# Designing a minibinder for an SseB N-terminal domain-containing protein

The target is an SseB protein N-terminal domain-containing protein from Frankiaceae.

Target sequence: MERELLTPSGQGDRGDADETLRAALVSRDEPAVAAALAGARVFVAIEARLVETDGDTGAEKTSEMVLVTLRVPSGATAIPAFSSVEALARWRRAARPVPVPGRLLGAEAVRAGHRAIVLDIAGPVMATIDGDLLRQLAAA

Starting binder sequence: DDYDDLFNIEEIKLAKITVEYNGKILTFLFTTEEEDGETEYRFLGILVRYADEDEYIEFIFAQTPEEALELVNQ

Modelled complex:
Amino acid sequence: MERELLTPSGQGDRGDADETLRAALVSRDEPAVAAALAGARVFVAIEARLVETDGDTGAEKTSEMVLVTLRVPSGATAIPAFSSVEALARWRRAARPVPVPGRLLGAEAVRAGHRAIVLDIAGPVMATIDGDLLRQLAAA
Amino acid sequence: DDYDDLFNIEEIKLAKITVEYNGKILTFLFTTEEEDGETEYRFLGILVRYADEDEYIEFIFAQTPEEALELVNQ
């Protein structure tokens, strides 16, 4: 029942960063960030782009959704994630903040073959979770 | 910082199927990939919102639609 209160699910989720995750980010300790991420709610960037509208109402009739990802010059990919709605907005204001459990994000990153999760790429404190930390997150 | 100058932004096109379930709108999302003139689909997860609201409650990454539904029902 408490998970279905009038406020967003979780601890009154208004899009603020998970407190343990925020503290880990400030410490710049990537193992601590990965550990906190396993129990945190974060945000991913999913955008809806209009492909066709209903001419009568202007309502969206056909839409295309995209998942935003990152590619480095080497060809490897990463999935961007955000500790807060504000952190996402700093980077892509048009992206809708979509909350996701951090451990599920880790499992998806590994399954999709991403090299890393890049948390808060637009700041204020960015973290990169890769290698063994990413695999550990995915197994949590 | 260092990484934001090194990244190119890419977008993965998603296919979707939307249903109503117990006052919620569930949007099942699949990544799409074009290969040799054919579209390949991989299940990504379920985007969840209340039917009378515009904000998403949660996105549940999962390997299968069945697994995603189990997580929604918790």
């Amino acid at each position: 029942m408490e998970r279905e209160l009038l406020t967003p699910s979780g601890q009154g989720d208004r899009g603020d960063a998970d407190e343990t995750l925020r503290a880990a980010l400030v410490s710049r300790d990537e193992p601590a960030v990965a550990a906190a991420l396993a129990g945190a709610r974060v945000f991913v960037a999913i955008e809806a782009r209009l492909v066709e509208t209903d001419g009568d109402t202007g309502a969206e009739k056909t839409s295309e959704m995209v998942l935003v990802t990152l590619r480095v010059p080497s060809g490897a990919t990463a999935i961007p994630a955000f500790s807060s709605v504000e952190a996402l907005a700093r980077w892509r204001r048009a992206a809708r903040p979509v909350p996701v459990p951090g451990r599920l994000l880790g499992a998806e990153a590994v399954r999709a073959g991403h090299r890393a999760i890049v948390l808060d790429i637009a700041g204020p404190v960015m973290a990169t979770i890769d290698g063994d930390l990413l695999r550990q997150l995915a197994a949590a | 910082d260092d990484y934001d100058d090194l990244f190119n932004i890419e977008e993965i096109k998603l296919a979707k199927i939307t249903v109503e379930y117990n006052g919620k709108i569930l949007t099942f999302l699949f990544t799409t990939e074009e290969e040799d003139g054919e579209t390949e689909y991989r299940f990504l997860g379920i985007l969840v919102r209340y039917a009378d609201e515009d904000e998403y409650i949660e996105f549940i990454f999962a390997q299968t639609p069945e697994e995603a539904l189990e997580l929604v029902n918790q």

All structures and binding effects described here are computed, not measured.

## Tyrosine 50 to alanine, phenylalanine 61 to methionine

What happens when the binder trades two aromatic strand residues for alanine and methionine? The predicted loss is large, and the starting design remains the incumbent. Tyr50 has no lasting target contact, whereas Phe61 nestles among the target's Val44, Val100, Leu104, Leu105 and Glu108. Flexible methionine may fill that site poorly, but the variant cannot be placed reliably, and neither change is isolated.

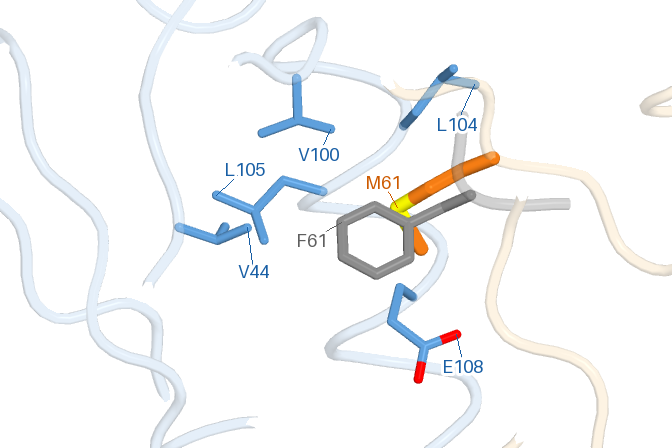
Phenylalanine 61 to methionine, overlaid on the earlier pose near target Val44, Val100, Leu104, Leu105 and Glu108, with the old side chain gray, the new one orange and the target blue. Only one of the repeated predictions is pictured each time, with dashes for its possible hydrogen bonds; only those that persist from model to model count as bonds in the text.

## Tyrosine 50 to aspartate, glutamine 63 to glutamate

Do two added negative charges matter? They are predicted to improve binding, and this variant becomes the incumbent. Asp50, like the tyrosine, holds no steady contact. In a binder loop, Glu63 rests against target Arg111, which glutamine only grazes, and binder Arg42 gains contact with target Ala112. An acid beside arginine plausibly helps, though either change could be responsible.

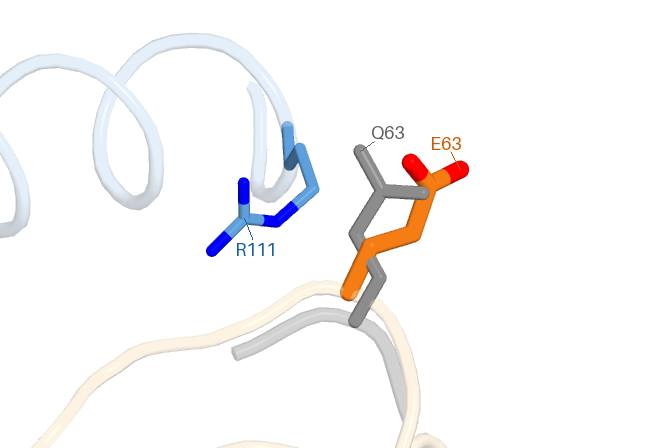
Glutamine 63 to glutamate, beside target Arg111.

## Aspartate 5 to glutamate

Does lengthening an acid in the binder's opening loop make a difference? Predicted binding is essentially unchanged, so Asp5 stays. Neither side chain keeps contact with the target, and the charge is the same.

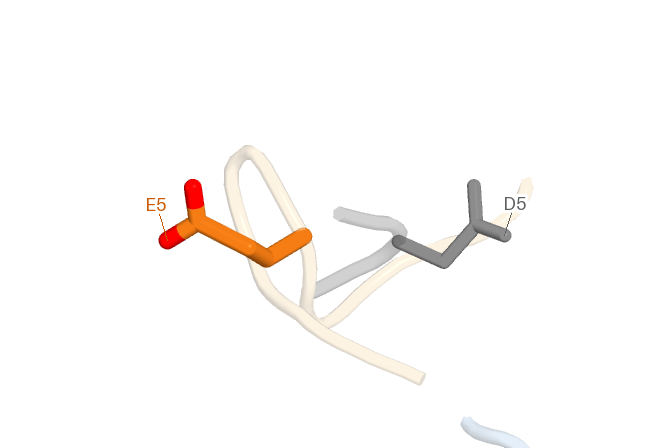
Aspartate 5 to glutamate, with no target residue near enough to show.

## Lysine 13 to proline, phenylalanine 59 to aspartate

How do proline and aspartate fare in the first and fourth strands? The pair is predicted to impair binding severely and is dropped. In the incumbent, Lys13 lies against target Glu64, while Phe59 covers target Ile46 and Val98 and forms a backbone hydrogen bond with Pro99. The variant has no dependable pose. Proline could distort the strand, and aspartate would bring charge to a hydrophobic patch; either might suffice.

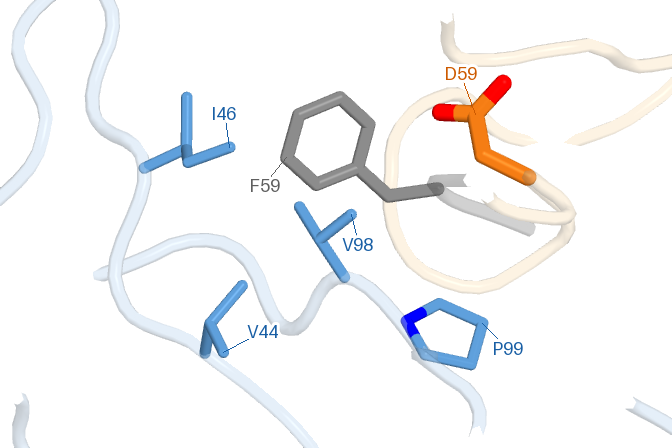
Phenylalanine 59 to aspartate, overlaid on the earlier pose near target Val44, Ile46, Val98 and Pro99.

## Asparagine 8 to glutamate, glutamate 58 to methionine

What if one strand gains an acid and another loses one? The result is a predicted gain, and both changes enter the incumbent. Binder residue 8 keeps its backbone hydrogen bond to target Arg71. Glu58 has a salt bridge to target Arg3 and contact with Leu6, whereas Met58 merely brushes Pro99. Binder Leu47 also loses target Val98. These thinner contacts do not explain the gain.

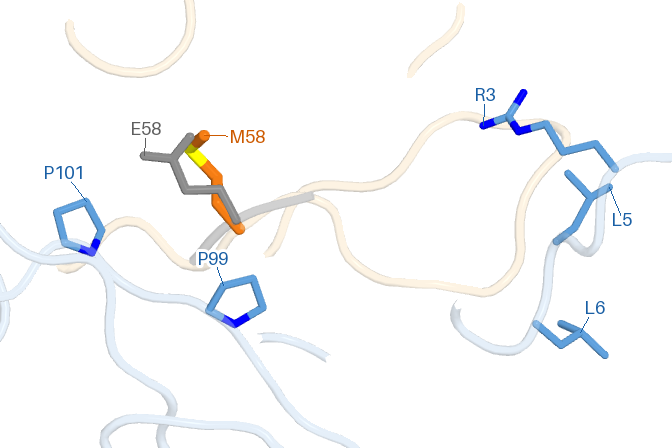
Glutamate 58 to methionine, among target Arg3, Leu5, Leu6, Pro99 and Pro101.

## Lysine 16 to arginine

Is one positive side chain as good as another in the first strand? Here the prediction barely moves, and Lys16 is kept. Both residues hydrogen-bond to target Ser63 and lean on Met65. Arginine also bonds to the Ser63 backbone, apparently without adding much.

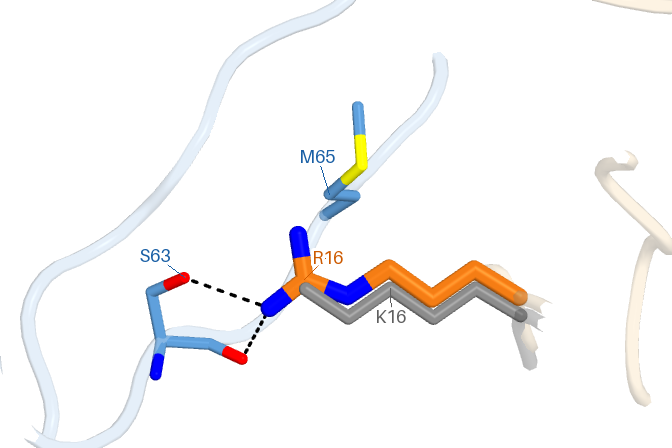
Lysine 16 to arginine, with target Ser63 and Met65.

## Aspartate 4 to asparagine

What does removing a charge from the opening loop do? It brings no clear predicted gain or loss, and the incumbent stands. Asp4 skims target Ile121, while Asn4 settles against Met126. This position seems to accept either arrangement.

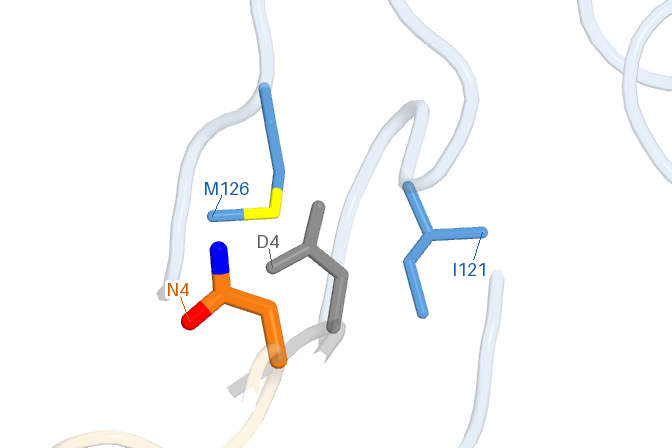
Aspartate 4 to asparagine, near target Ile121 and Met126.

## Glutamate 8 to serine, alanine 62 to arginine

How does a smaller strand residue combine with a larger, positive loop residue? A large loss is predicted, and neither change is kept. Ser8 preserves the backbone bond to target Arg71, and Arg62 only grazes target Leu104 and Arg111. Binder Phe43 gains a backbone bond to Arg111, but binder Leu44 and Phe61 lose target Leu67 and Val44, respectively. Bulk and like charge near Arg111 may unsettle the packing, although serine cannot be excluded.

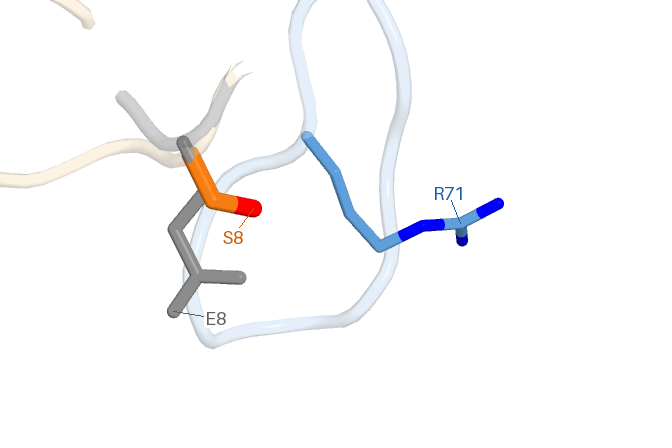
Glutamate 8 to serine, beside target Arg71.

## Glutamate 10 to asparagine, isoleucine 57 to methionine

What follows from a neutral amide in the first strand and methionine in the fourth? Predicted binding holds about level, leaving the incumbent in place. Asn10 gives up glutamate's salt bridge and packing with target Arg71, but keeps the backbone pairing with Thr69 and adds hydrogen bonds to it. Met57 touches target Pro99 lightly, as isoleucine does, and also Leu6. Other contacts shift both ways, so gains and losses may cancel.

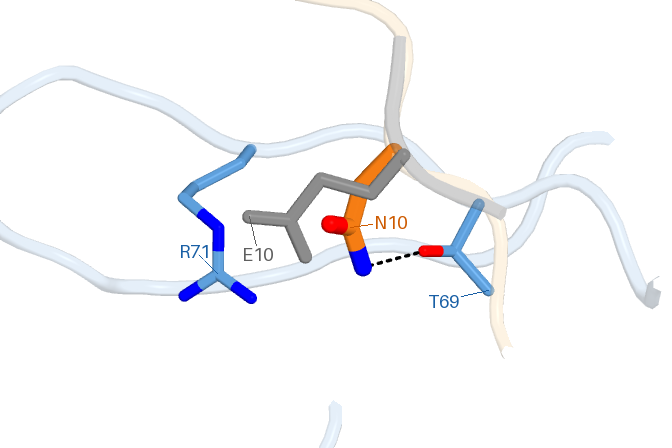
Glutamate 10 to asparagine, with target Thr69 and Arg71.

## Phenylalanine 7 to isoleucine

Does the loop just before the first strand need a ring? Binding is predicted to stay much the same, and Phe7 remains. Phenylalanine spans target Leu70, Val72, Val118 and Ile121, while isoleucine reaches only Leu70 and Val72. Hydrophobic cover of that pair may be enough.

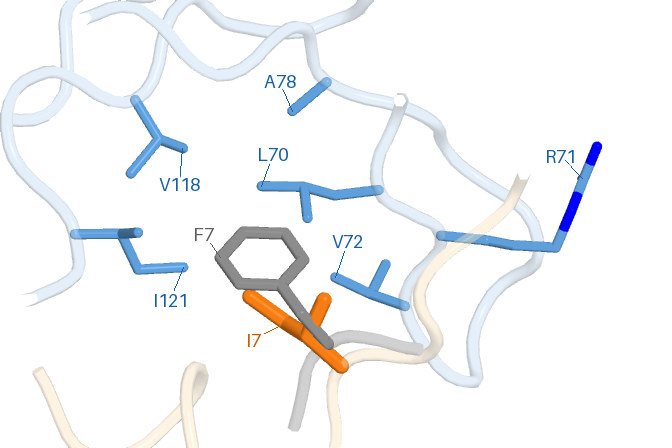
Phenylalanine 7 to isoleucine, near target Leu70, Val72, Val118 and Ile121.

## Leucine 44 to alanine, glutamate 53 to isoleucine

What about trimming the third strand while making a loop more hydrophobic? This is predicted to impair binding sharply, so the incumbent stays. Leu44 sits against target Leu67 and Glu108, and alanine holds neither. Residue 53 has no stable contact in either form. Binder Tyr56, Phe59 and Phe61 lose packing with target Arg96, Val98 and Val44, respectively. Leu44 may therefore support the wider interface, though its change is not tested alone.

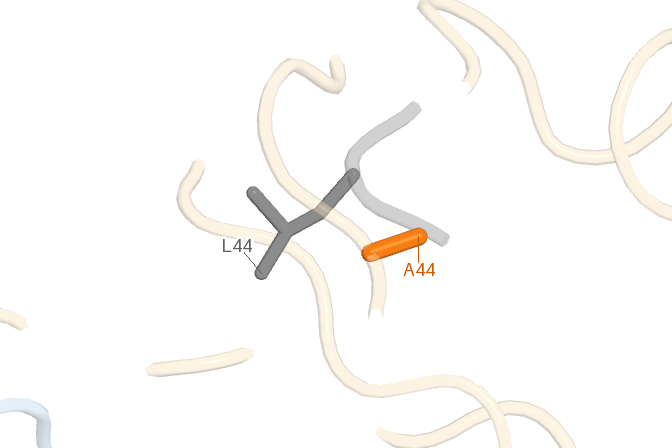
Leucine 44 to alanine, with the old binder overlaid on the new pose and no target residue near enough to show.

## Glutamate 11 to alanine, glutamate 55 to tyrosine

Suppose two acids give way to uncharged residues: how does binding respond? The variant suffers a large predicted loss and is set aside. In the first strand, Glu11 forms a salt bridge with target Arg49 and contacts Val66, despite the like charge of nearby Glu47. Loop residue Glu55 scarcely reaches target Arg96. Losing Glu11 is the likelier cause, but with two changes and no trustworthy pose, that remains an inference.

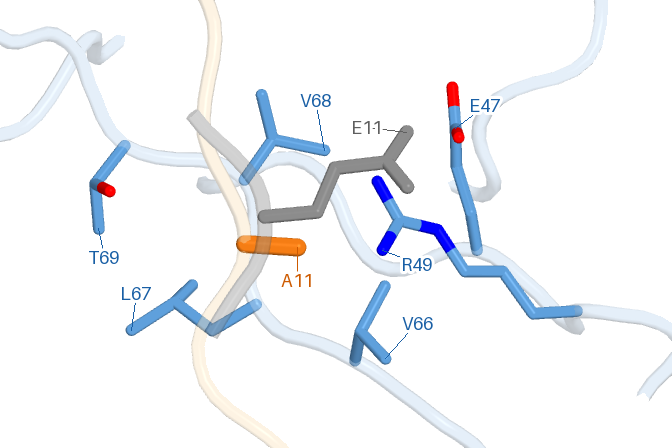
Glutamate 11 to alanine, near target Glu47, Arg49 and Val66.

## Glutamate 8 to asparagine, isoleucine 12 to leucine

What comes of these two changes within the first strand? Together they leave predicted binding about where it is, and neither is adopted. Binder residues 8 and 12 keep their backbone bonds to target Arg71 and Leu67, respectively. Side-chain packing at 12 moves from target Thr69 to Leu67, while binder Leu44 loses Leu67. The pairing survives, but opposing effects could be hidden.

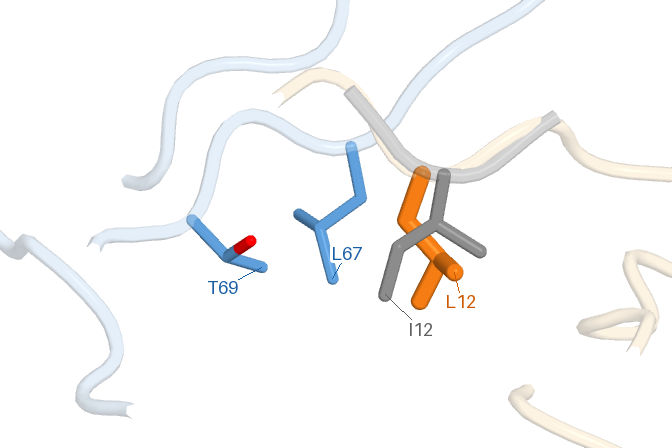
Isoleucine 12 to leucine, with target Leu67 and Thr69.

## Lysine 13 to serine

How does a short polar residue do at this strand position? The predicted effect is negligible, and Lys13 stays. Serine loses the contact with target Glu64 and only skims Met65 and Val66. Binder Lys16 loses target Met65, while binder Leu47 regains target Val98. The lysine side chain seems dispensable, so its removal alone is unlikely to explain the loss in the proline variant.

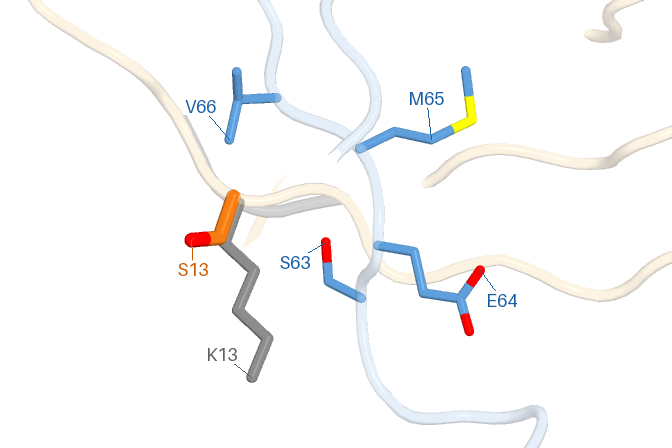
Lysine 13 to serine, beside target Ser63, Glu64, Met65 and Val66.

## Tyrosine 56 to aspartate, phenylalanine 61 to tyrosine

What happens with an acid in a loop and an added hydroxyl in the fourth strand? Binding is predicted to be impaired, and the incumbent holds. Asp56 trades tyrosine's packing on target Arg96 and Val98 for a salt bridge to Arg96, and binder Asp54 loses its backbone bond to that arginine. Tyr61 keeps the contacts of phenylalanine except target Val44. Reduced nonpolar contact at either site could outweigh the new bridge.

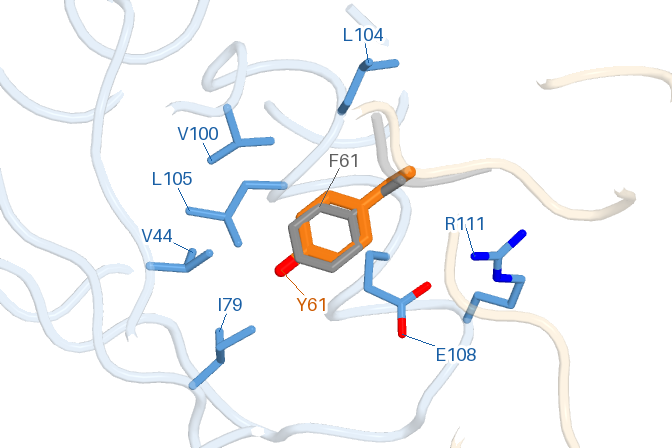
Phenylalanine 61 to tyrosine, near target Val44, Val100, Leu104, Leu105 and Glu108.

## Glutamate 8 to asparagine

What does this change do by itself? It yields a predicted gain and becomes the incumbent. The backbone bond to target Arg71 is the same either way, so the contacts offer no explanation. Because this restores the starting residue, the earlier gain from changing positions 8 and 58 appears to belong to Met58. Leu12 may likewise have masked the benefit of Asn8.

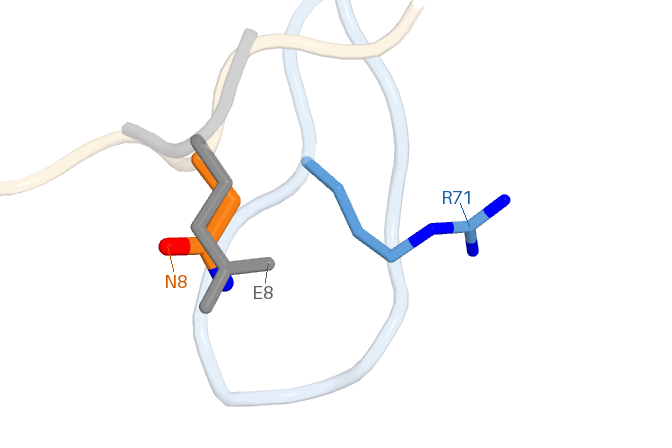
Glutamate 8 to asparagine, beside target Arg71.

## Leucine 44 to arginine, valine 48 to methionine

How do arginine and methionine suit the third strand? They bring a predicted loss and are not kept. Arg44 forms a salt bridge with target Glu108 but gives up leucine's packing on Leu67 and Glu108. Residue 48 makes no lasting contact either way. Binder Glu11 gains a bridge to target Arg92, while binder Phe61 loses target Val44, as in the Ala44 variant. Nonpolar bulk may matter more here than charge pairing, though Met48 could contribute.

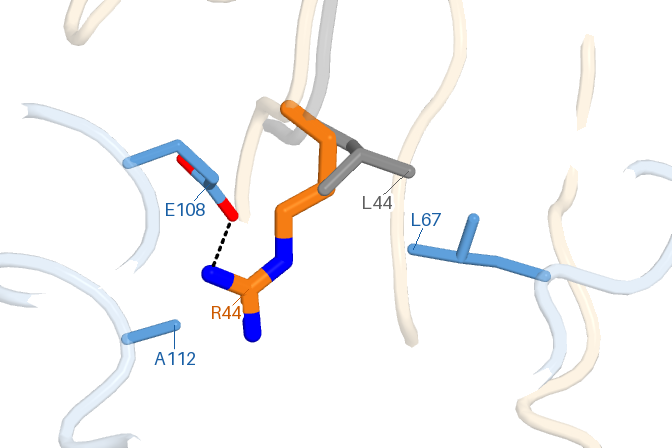
Leucine 44 to arginine, with target Leu67, Glu108 and Ala112.

## What this target wants from a binder

The best design carries tyrosine 50 to aspartate, glutamate 58 to methionine and glutamine 63 to glutamate. It shows a large predicted gain over the start, with a confidently modelled interface in which Met58 rests on target Pro101.

Final binder sequence: DDYDDLFNIEEIKLAKITVEYNGKILTFLFTTEEEDGETEYRFLGILVRDADEDEYIMFIFAETPEEALELVNQ

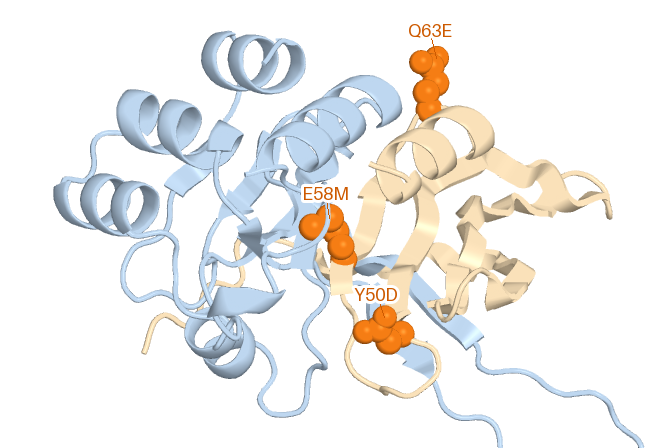
The final complex, with the target pale blue, the binder pale orange and side chains that differ from the start as orange spheres.

The predictions favor a binder strand whose residues 8, 10, 12 and 14 pair through their backbones with target Arg71, Thr69, Leu67 and Met65. Along it, they prefer asparagine to glutamate at 8 and support keeping Glu11 opposite target Arg49. Just before it, either phenylalanine or isoleucine serves at 7.

They also favor nonpolar packing: binder Leu44 on target Leu67, Tyr56 and Phe59 around target Val98, methionine at 58, and Phe61 between target Val44 and the helix bearing Leu104 and Leu105. Glutamate at 63 appears to suit target Arg111.

The evidence on what to avoid comes from paired changes and is tentative. It argues against proline in the pairing strand, arginine at 62, and shrinking or charging the nonpolar residues at 44, 56 and 59, even in exchange for a salt bridge. At 61, the predictions favor keeping phenylalanine over methionine or tyrosine.